# A nanobody against a Uma2 family endonuclease

How does a binder hold a surface where greasy side chains lie beside exposed backbone and charged groups? Nonpolar patches call for close packing, while polar groups that give up their water need new partners. This is the problem posed by our site on a Uma2 family endonuclease from the PVC group. Nothing here is measured: every structure and every effect is a prediction.

Target sequence: MPSLLDKEPVRRAALKVTVDQYHAMGAAGVISERTELLRGVIVEKMGKSPLHSCACQIIHDLMLAIIPTGLQLRRGQPITLEDSEPEPDLALVEGGPADFLHRHPSSALLVVEVAVSSEDLDREKAAIYASGGIPEYWLVLPAERRVEVHLAPQNGAYTTVRPLGEAEALQPAALPGTSIPVRSILPP

Starting nanobody: QVQLQESGGGLVQPGGSLRLSCTASESISSFLIIGWYRQISGKERELVARIWTGTGRTDYSDSVKGRFTITRDNTKNTVYLQMNSLKRGDTAVYYCNAPAIIRDRLQHIWGQGTQVTVSS

Modelled complex:
Amino acid sequence: MPSLLDKEPVRRAALKVTVDQYHAMGAAGVISERTELLRGVIVEKMGKSPLHSCACQIIHDLMLAIIPTGLQLRRGQPITLEDSEPEPDLALVEGGPADFLHRHPSSALLVVEVAVSSEDLDREKAAIYASGGIPEYWLVLPAERRVEVHLAPQNGAYTTVRPLGEAEALQPAALPGTSIPVRSILPP
Amino acid sequence: QVQLQESGGGLVQPGGSLRLSCTASESISSFLIIGWYRQISGKERELVARIWTGTGRTDYSDSVKGRFTITRDNTKNTVYLQMNSLKRGDTAVYYCNAPAIIRDRLQHIWGQGTQVTVSS
């Protein structure tokens, strides 16, 4: 449905939703649970394809086997940032579940997003995570058989972006000494 | 084939000690983590202790913390579990485990298990 949002002046004039307002709307039951808040915009989450779900499961099982006590692997759960509350496919977070009984984590050591179709939204999420100071962000592209590793966030952007193909390996900064072949986190 | 071989189990009285060994068929630096799990009769297999082979970081279950110590010897491709102050509740089959990426897939490598029996 083409709308007023196709026009730049309208987008600039649109009311931004704060994180507090987003939480209030959720508590009141007036917005879907299948949303994210991105730069003040409430965005519906896309449906999950079999390829997306398979990749997420493979990455989850592998990461869960190697993370130390004191870290947790969150799946599809919110991270609360200054102007956004994304729900990344996976996030490696310090602490245990009870630490987030009353609020979502405000940081992560690693965020993973699995993207089956390329959208401008994927590029905006990288900037959102960088603005939030997330030190490492993986954009996993299972159809293209590659991963983009985003590092060194500065001024709202990752200053290092390393495309990795199947024959290369991921080396998560939060898990020193770890080498994970890209092929091992992609579906067959 | 990468394999893990446990040894050192046996019968011991309460308060006694045993040392279990887990020897790998390849360098233990090929694994990120090697750990000990146990299965108490009638219960699910549970974590006992783990060691990250590169950094030496260790994790222990609460039931063994302060009594058991996990260590590694890279020159012998062996991980040890020193079990002190043993209790009857420590009676179990003890298994060595390592997650490994084999042919680009996560696999858990398990040893055959070694019986530890604590009884008077």

Residues are numbered sequentially along each chain, rather than by an antibody scheme. The site joins a helix bearing the target's L62, A65 and I66, the loop from I67 to T69, and a stretch from P176 to P188. Each design makes one mutation in the current lead, which at first is the starting nanobody.

## CDR2 and CDR1

Q: What happens with D to L at position 59, in the binder's CDR2?

A: Predicted affinity falls steeply. The aspartate packs against the target's T69 and hydrogen-bonds to that residue, including its backbone. With leucine, no binding pose can be modelled with confidence. Leucine is similar in shape but its side chain cannot hydrogen-bond, which suggests that this spot needs polar chemistry. The starting nanobody remains the current lead.

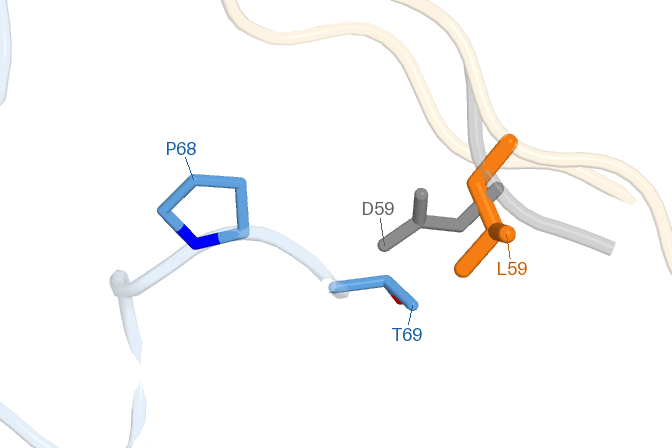
D to L at position 59 beside target P68 and T69, with the old side chain gray, the new one orange and target residues blue. The close-ups each come from a single predicted structure, whose polar contacts are dashed; some don't hold up in repeat predictions, and the text doesn't count them.

Q: How does T to S at position 55, also in CDR2, fare?

A: It comes out ahead in the prediction and becomes the current lead. Threonine only grazes the target's P176, and serine grazes P176 and G177. The binder's W52 gains packing on target I66, while its L32 loses target T178 and its I101 loses target I180. Dropping a methyl group may let the loop settle differently, though these mixed changes give no clear explanation.

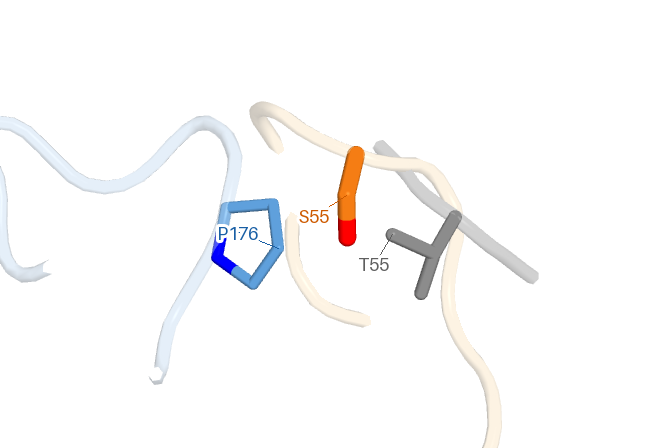
T to S at position 55, with target P176.

Q: What about I to V at position 33, in CDR1?

A: Predicted affinity rises, and the valine is carried forward. Both side chains pack on the target's I66, so the contacts do not account for the gain. Perhaps valine, still branched and nonpolar but a carbon smaller, fits more comfortably.

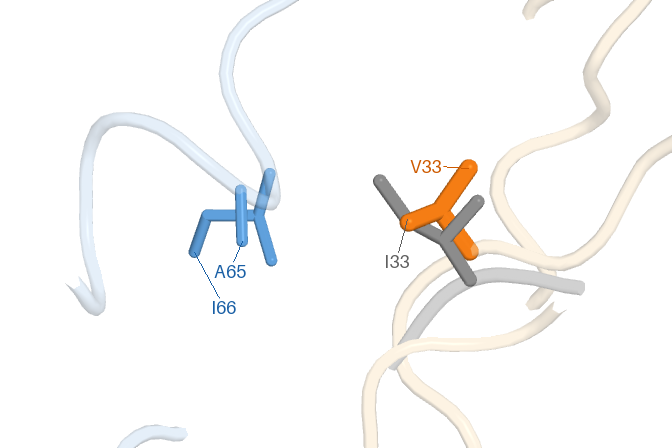
I to V at position 33, with target A65 and I66.

Q: Back in CDR2, what does R to F at position 57 do?

A: The calculation finds little difference, and the current lead stands. Phenylalanine packs on the target's P68 as arginine does, and the binder's I101 picks up target P181. Either an aromatic face or arginine's hydrocarbon stem can lie against a proline ring, which may explain the tie.

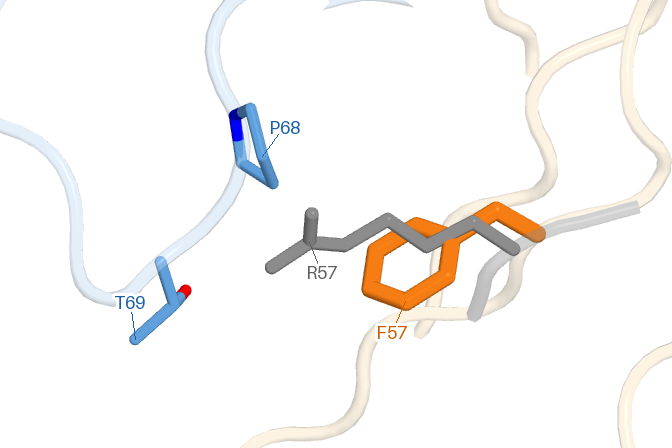
R to F at position 57, with target P68 and T69.

## Around the target's helix and the adjoining loop

Q: What follows from P to V at position 99, in CDR3?

A: This mutation is computed to be favorable and joins the current lead. Proline packs on the target's A65, whereas valine only brushes A65 and I66. Further along the loop, the binder's I101 gains packing on target I180 and P181, and its L106 trades target D61 for L62. The benefit is probably indirect: without proline's backbone constraint, CDR3 may seat its nonpolar residues better.

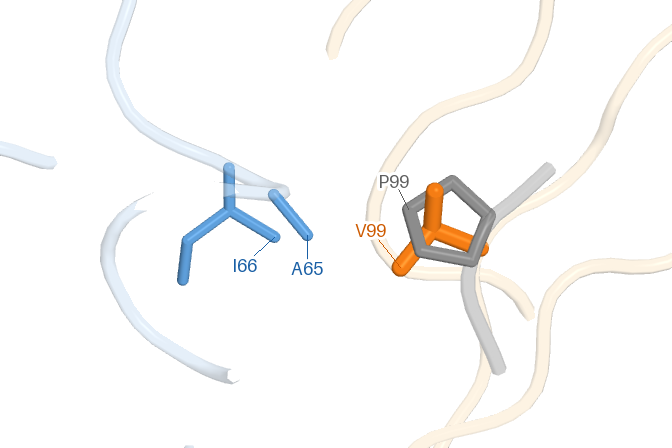
P to V at position 99, with target A65 and I66.

Q: And I to V at position 34, in CDR1?

A: Predicted affinity is essentially unchanged, so the isoleucine stays. Neither side chain keeps up a contact with the target, and a conservative swap here presumably goes unnoticed at the interface.

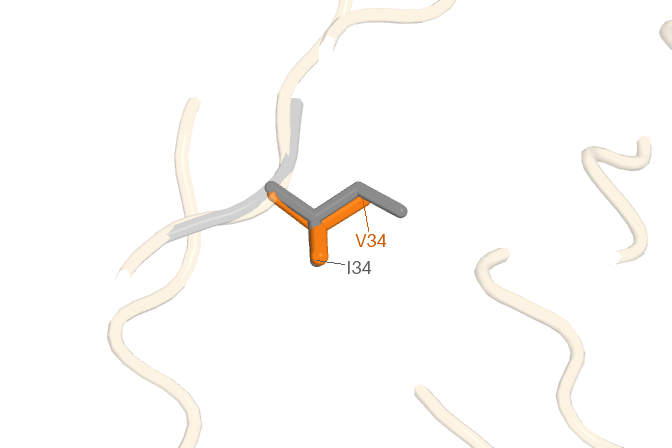
I to V at position 34, with no target residue near enough to draw.

Q: How does the calculation treat R to Y at position 50, in CDR2?

A: It is strongly disfavored, and the mutation is dropped. Arginine hydrogen-bonds to the backbone of the target's A65 and I67, while the tyrosine design yields no reliable pose. Carbonyls at the end of a helix often lack partners, and arginine is a long, flexible donor. A stiff ring with a lone hydroxyl probably cannot stand in for it.

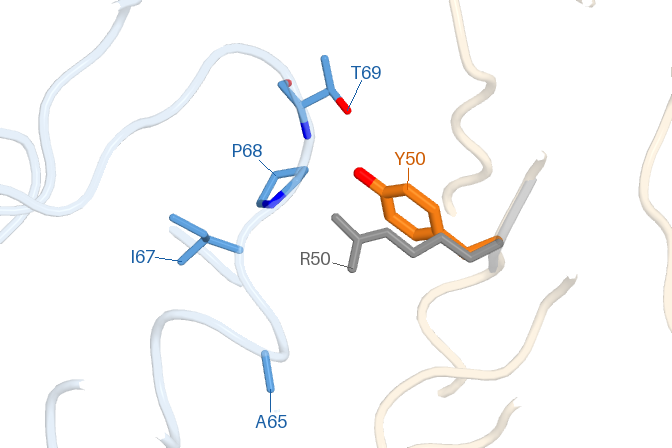
R to Y at position 50, laid onto the earlier design's pose, with target A65, I67, P68 and T69.

Q: Where does R to M at position 57 leave us?

A: Level with the current lead in the prediction, so arginine is retained. Methionine preserves the packing on the target's P68. Like phenylalanine, it suggests that this contact needs some nonpolar surface and can do without a positive charge.

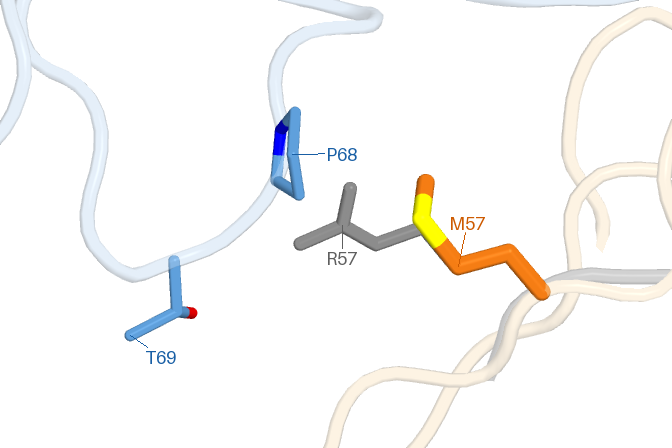
R to M at position 57, with target P68 and T69.

Q: What is the effect of D to V at position 59?

A: The design comes out far behind in the prediction and is set aside. In the current lead, aspartate packs on the target's P68 and T69 and hydrogen-bonds to T69. Valine makes only glancing contact with them. The binder's R50 also loses its bond to the backbone of target I67, its W52 loses packing on I67, and its V33 loses target I66. The aspartate seems to steady a whole neighborhood.

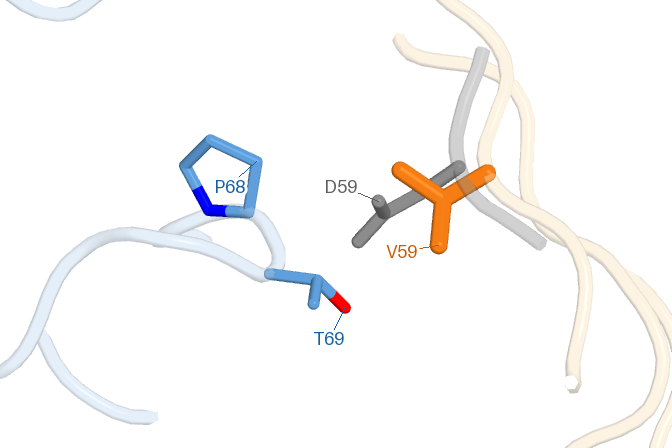
D to V at position 59, with target P68 and T69.

Q: And D to Y at the same position?

A: Predicted affinity is much lower, and aspartate stays. Tyrosine packs on the target's T69 but forms no hydrogen bond to it and gives up the packing on P68. The binder's R50 again lets go of the target's I67 backbone. A hydroxyl at the far end of a ring is probably poorly placed to replace a short carboxylate.

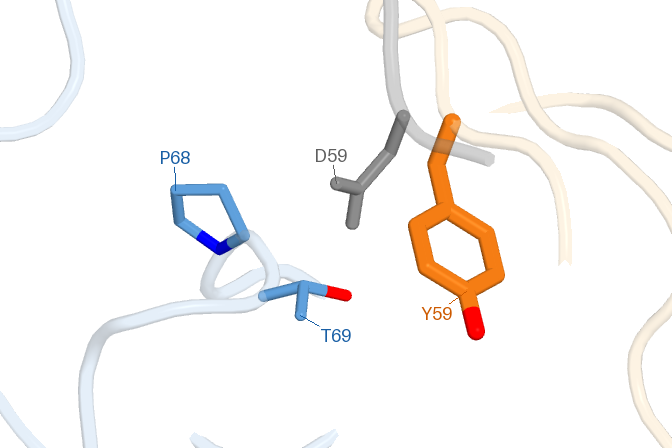
D to Y at position 59, with target P68 and T69.

## CDR3 and the target's C-terminal stretch

Q: What comes of R to E at position 105, in CDR3?

A: The prediction hardly moves, and the current lead is kept. Arginine hydrogen-bonds to the backbone of the target's R183 and L186. Glutamate has no lasting contact, although the binder's D104 gains packing on target S184. The lost bonds may be worth little because water can replace them, or the new packing may offset them.

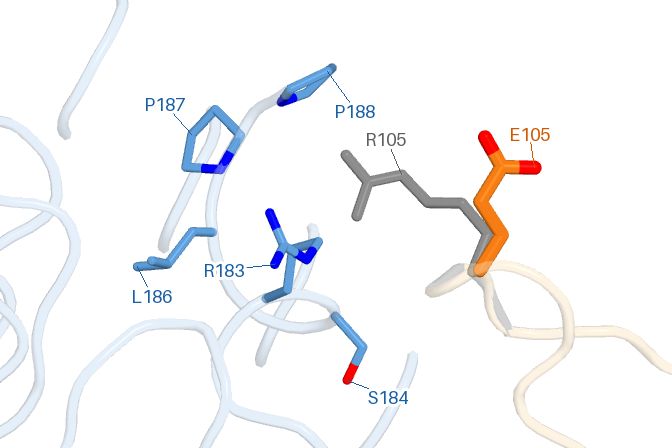
R to E at position 105, with target R183, S184, L186, P187 and P188.

Q: How does I to S at position 101, in the same loop, turn out?

A: It is computed to be highly unfavorable and is not adopted. Isoleucine packs among the target's L62, I180, P181 and S184, while serine just reaches P181. The binder's V33 also loses target I66, and its L106 loses target A65. A small polar side chain likely leaves this largely nonpolar patch uncovered, loosening the packing around it.

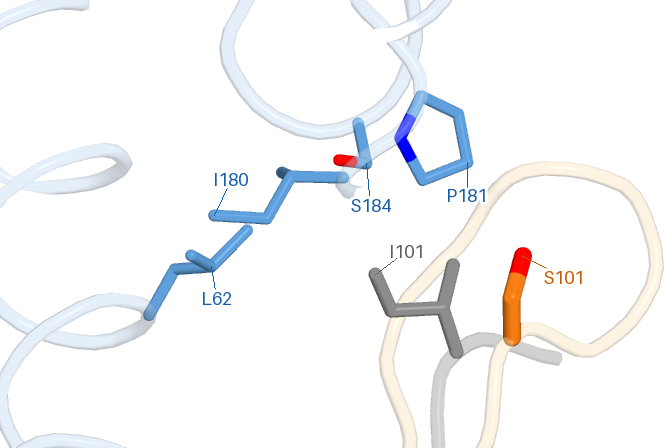
I to S at position 101, with target L62, I180, P181 and S184.

Q: What about D to T at position 104, also in CDR3?

A: Predicted affinity falls sharply, so the aspartate remains. Threonine still packs on the target's R183 but cannot keep aspartate's salt bridge to it, and the binder's R105 loses its bond to the R183 backbone. Since the glutamate design at 105 does without that bond, the missing charge pair is the likelier cause.

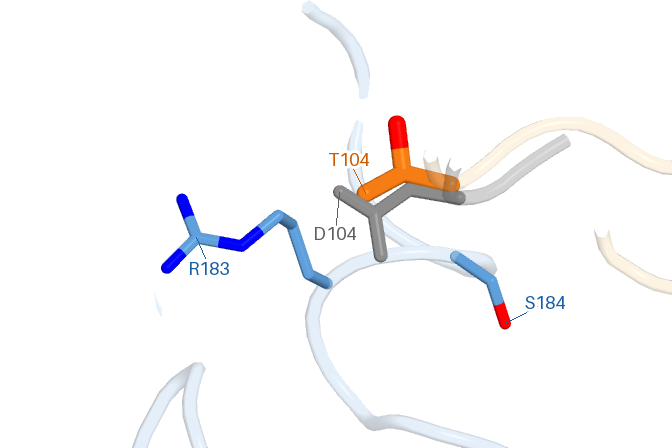
D to T at position 104, with target R183 and S184.

## Across the three binding loops

Q: What does D to H at position 59, in CDR2, do?

A: The calculation disfavors it heavily, and the current lead holds. Histidine packs on the target's T69 and even hydrogen-bonds to it, but the bond to the T69 backbone and the packing on P68 are gone. So is the bond from the binder's R50 to target I67. Polarity alone appears insufficient. Taken together, the four replacements suggest that a compact carboxylate both engages the target's backbone and helps position R50.

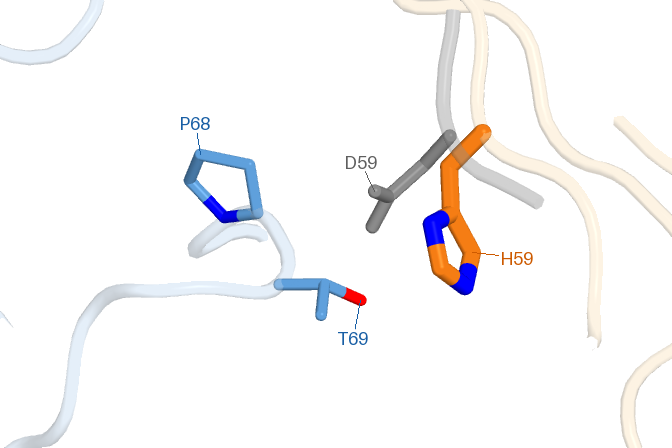
D to H at position 59, with target P68 and T69.

Q: How does R to F at position 57 fare now that the current lead carries V99?

A: Once more it is neutral in the prediction and is not carried forward. Phenylalanine takes over arginine's packing on the target's P68, while the binder's D59 loses its own packing there. The ring appears to offer no net advantage in either background.

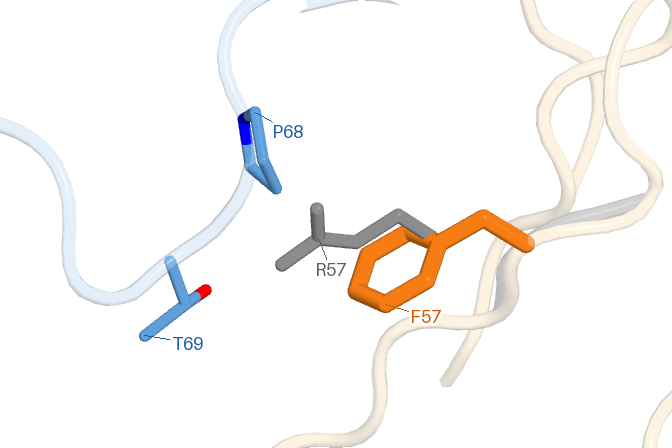
R to F at position 57, with target P68 and T69.

Q: What happens with L to M at position 32, in CDR1?

A: Predicted affinity stays about the same, and leucine is kept. Each residue packs on the target's I66, which apparently accepts a branched or an unbranched nonpolar partner of this size.

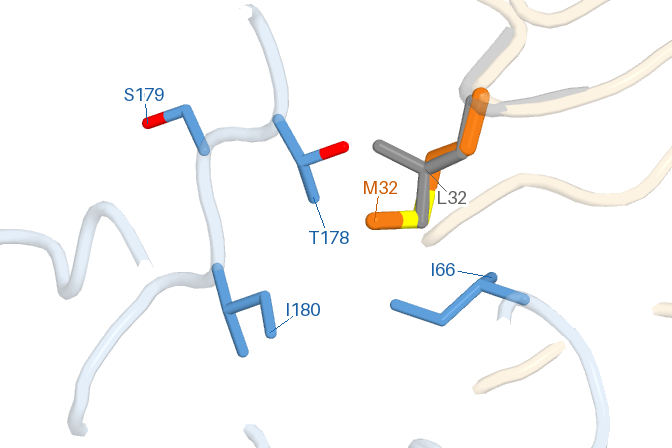
L to M at position 32, with target I66, T178, S179 and I180.

Q: And R to T at position 105, in CDR3?

A: It is neither favored nor disfavored by the calculation, leaving the current lead in place. Threonine gives up arginine's bonds to the backbone of the target's R183 and L186 and makes no stable contact of its own. The binder's D104 again gains target S184. An acidic and a small neutral residue are both tolerated, so this position seems to matter little.

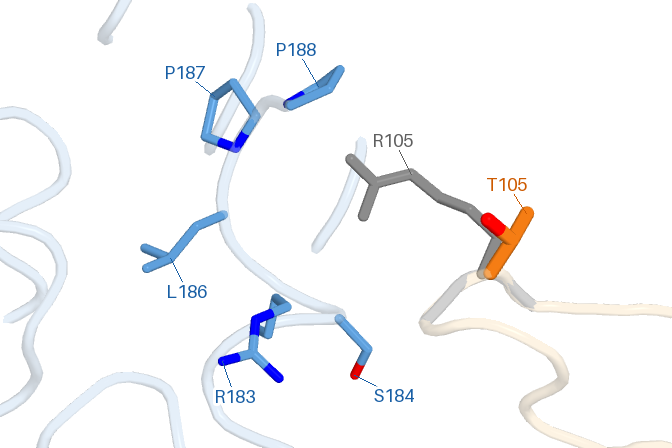
R to T at position 105, with target R183, S184, L186, P187 and P188.

## The whole interface

The best design combines T to S at position 55, I to V at position 33 and P to V at position 99. It comes out far ahead of the starting nanobody in the prediction, and its interface is modelled with confidence.

Final nanobody: QVQLQESGGGLVQPGGSLRLSCTASESISSFLVIGWYRQISGKERELVARIWTGSGRTDYSDSVKGRFTITRDNTKNTVYLQMNSLKRGDTAVYYCNAVAIIRDRLQHIWGQGTQVTVSS

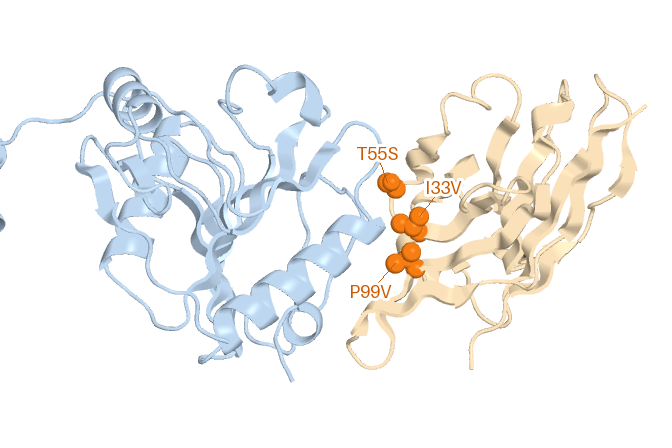
The final complex, with the target pale blue, the binder pale orange and the side chains that differ from the start as orange spheres.

What does this target want from a binder? The predictions favor arginine at 50 for the backbone of target A65 and I67, aspartate at 59 for target T69, a sizable nonpolar residue such as isoleucine at 101 for target L62, I180 and P181, and an acidic residue at 104 for target R183. The binder's W52 and L106 add packing along the helix and adjoining loop, though neither is varied here.

Around these anchors, the calculation favors valine at 33, serine at 55 and valine at 99, modest changes that probably improve the fit. It tolerates the alternatives tried at 32, 34, 57 and 105, so a visible contact need not be an essential one. The changes it argues against are replacing the carboxylate at 59, even with a polar ring, putting tyrosine at 50, making 101 small and polar, and removing the charge at 104.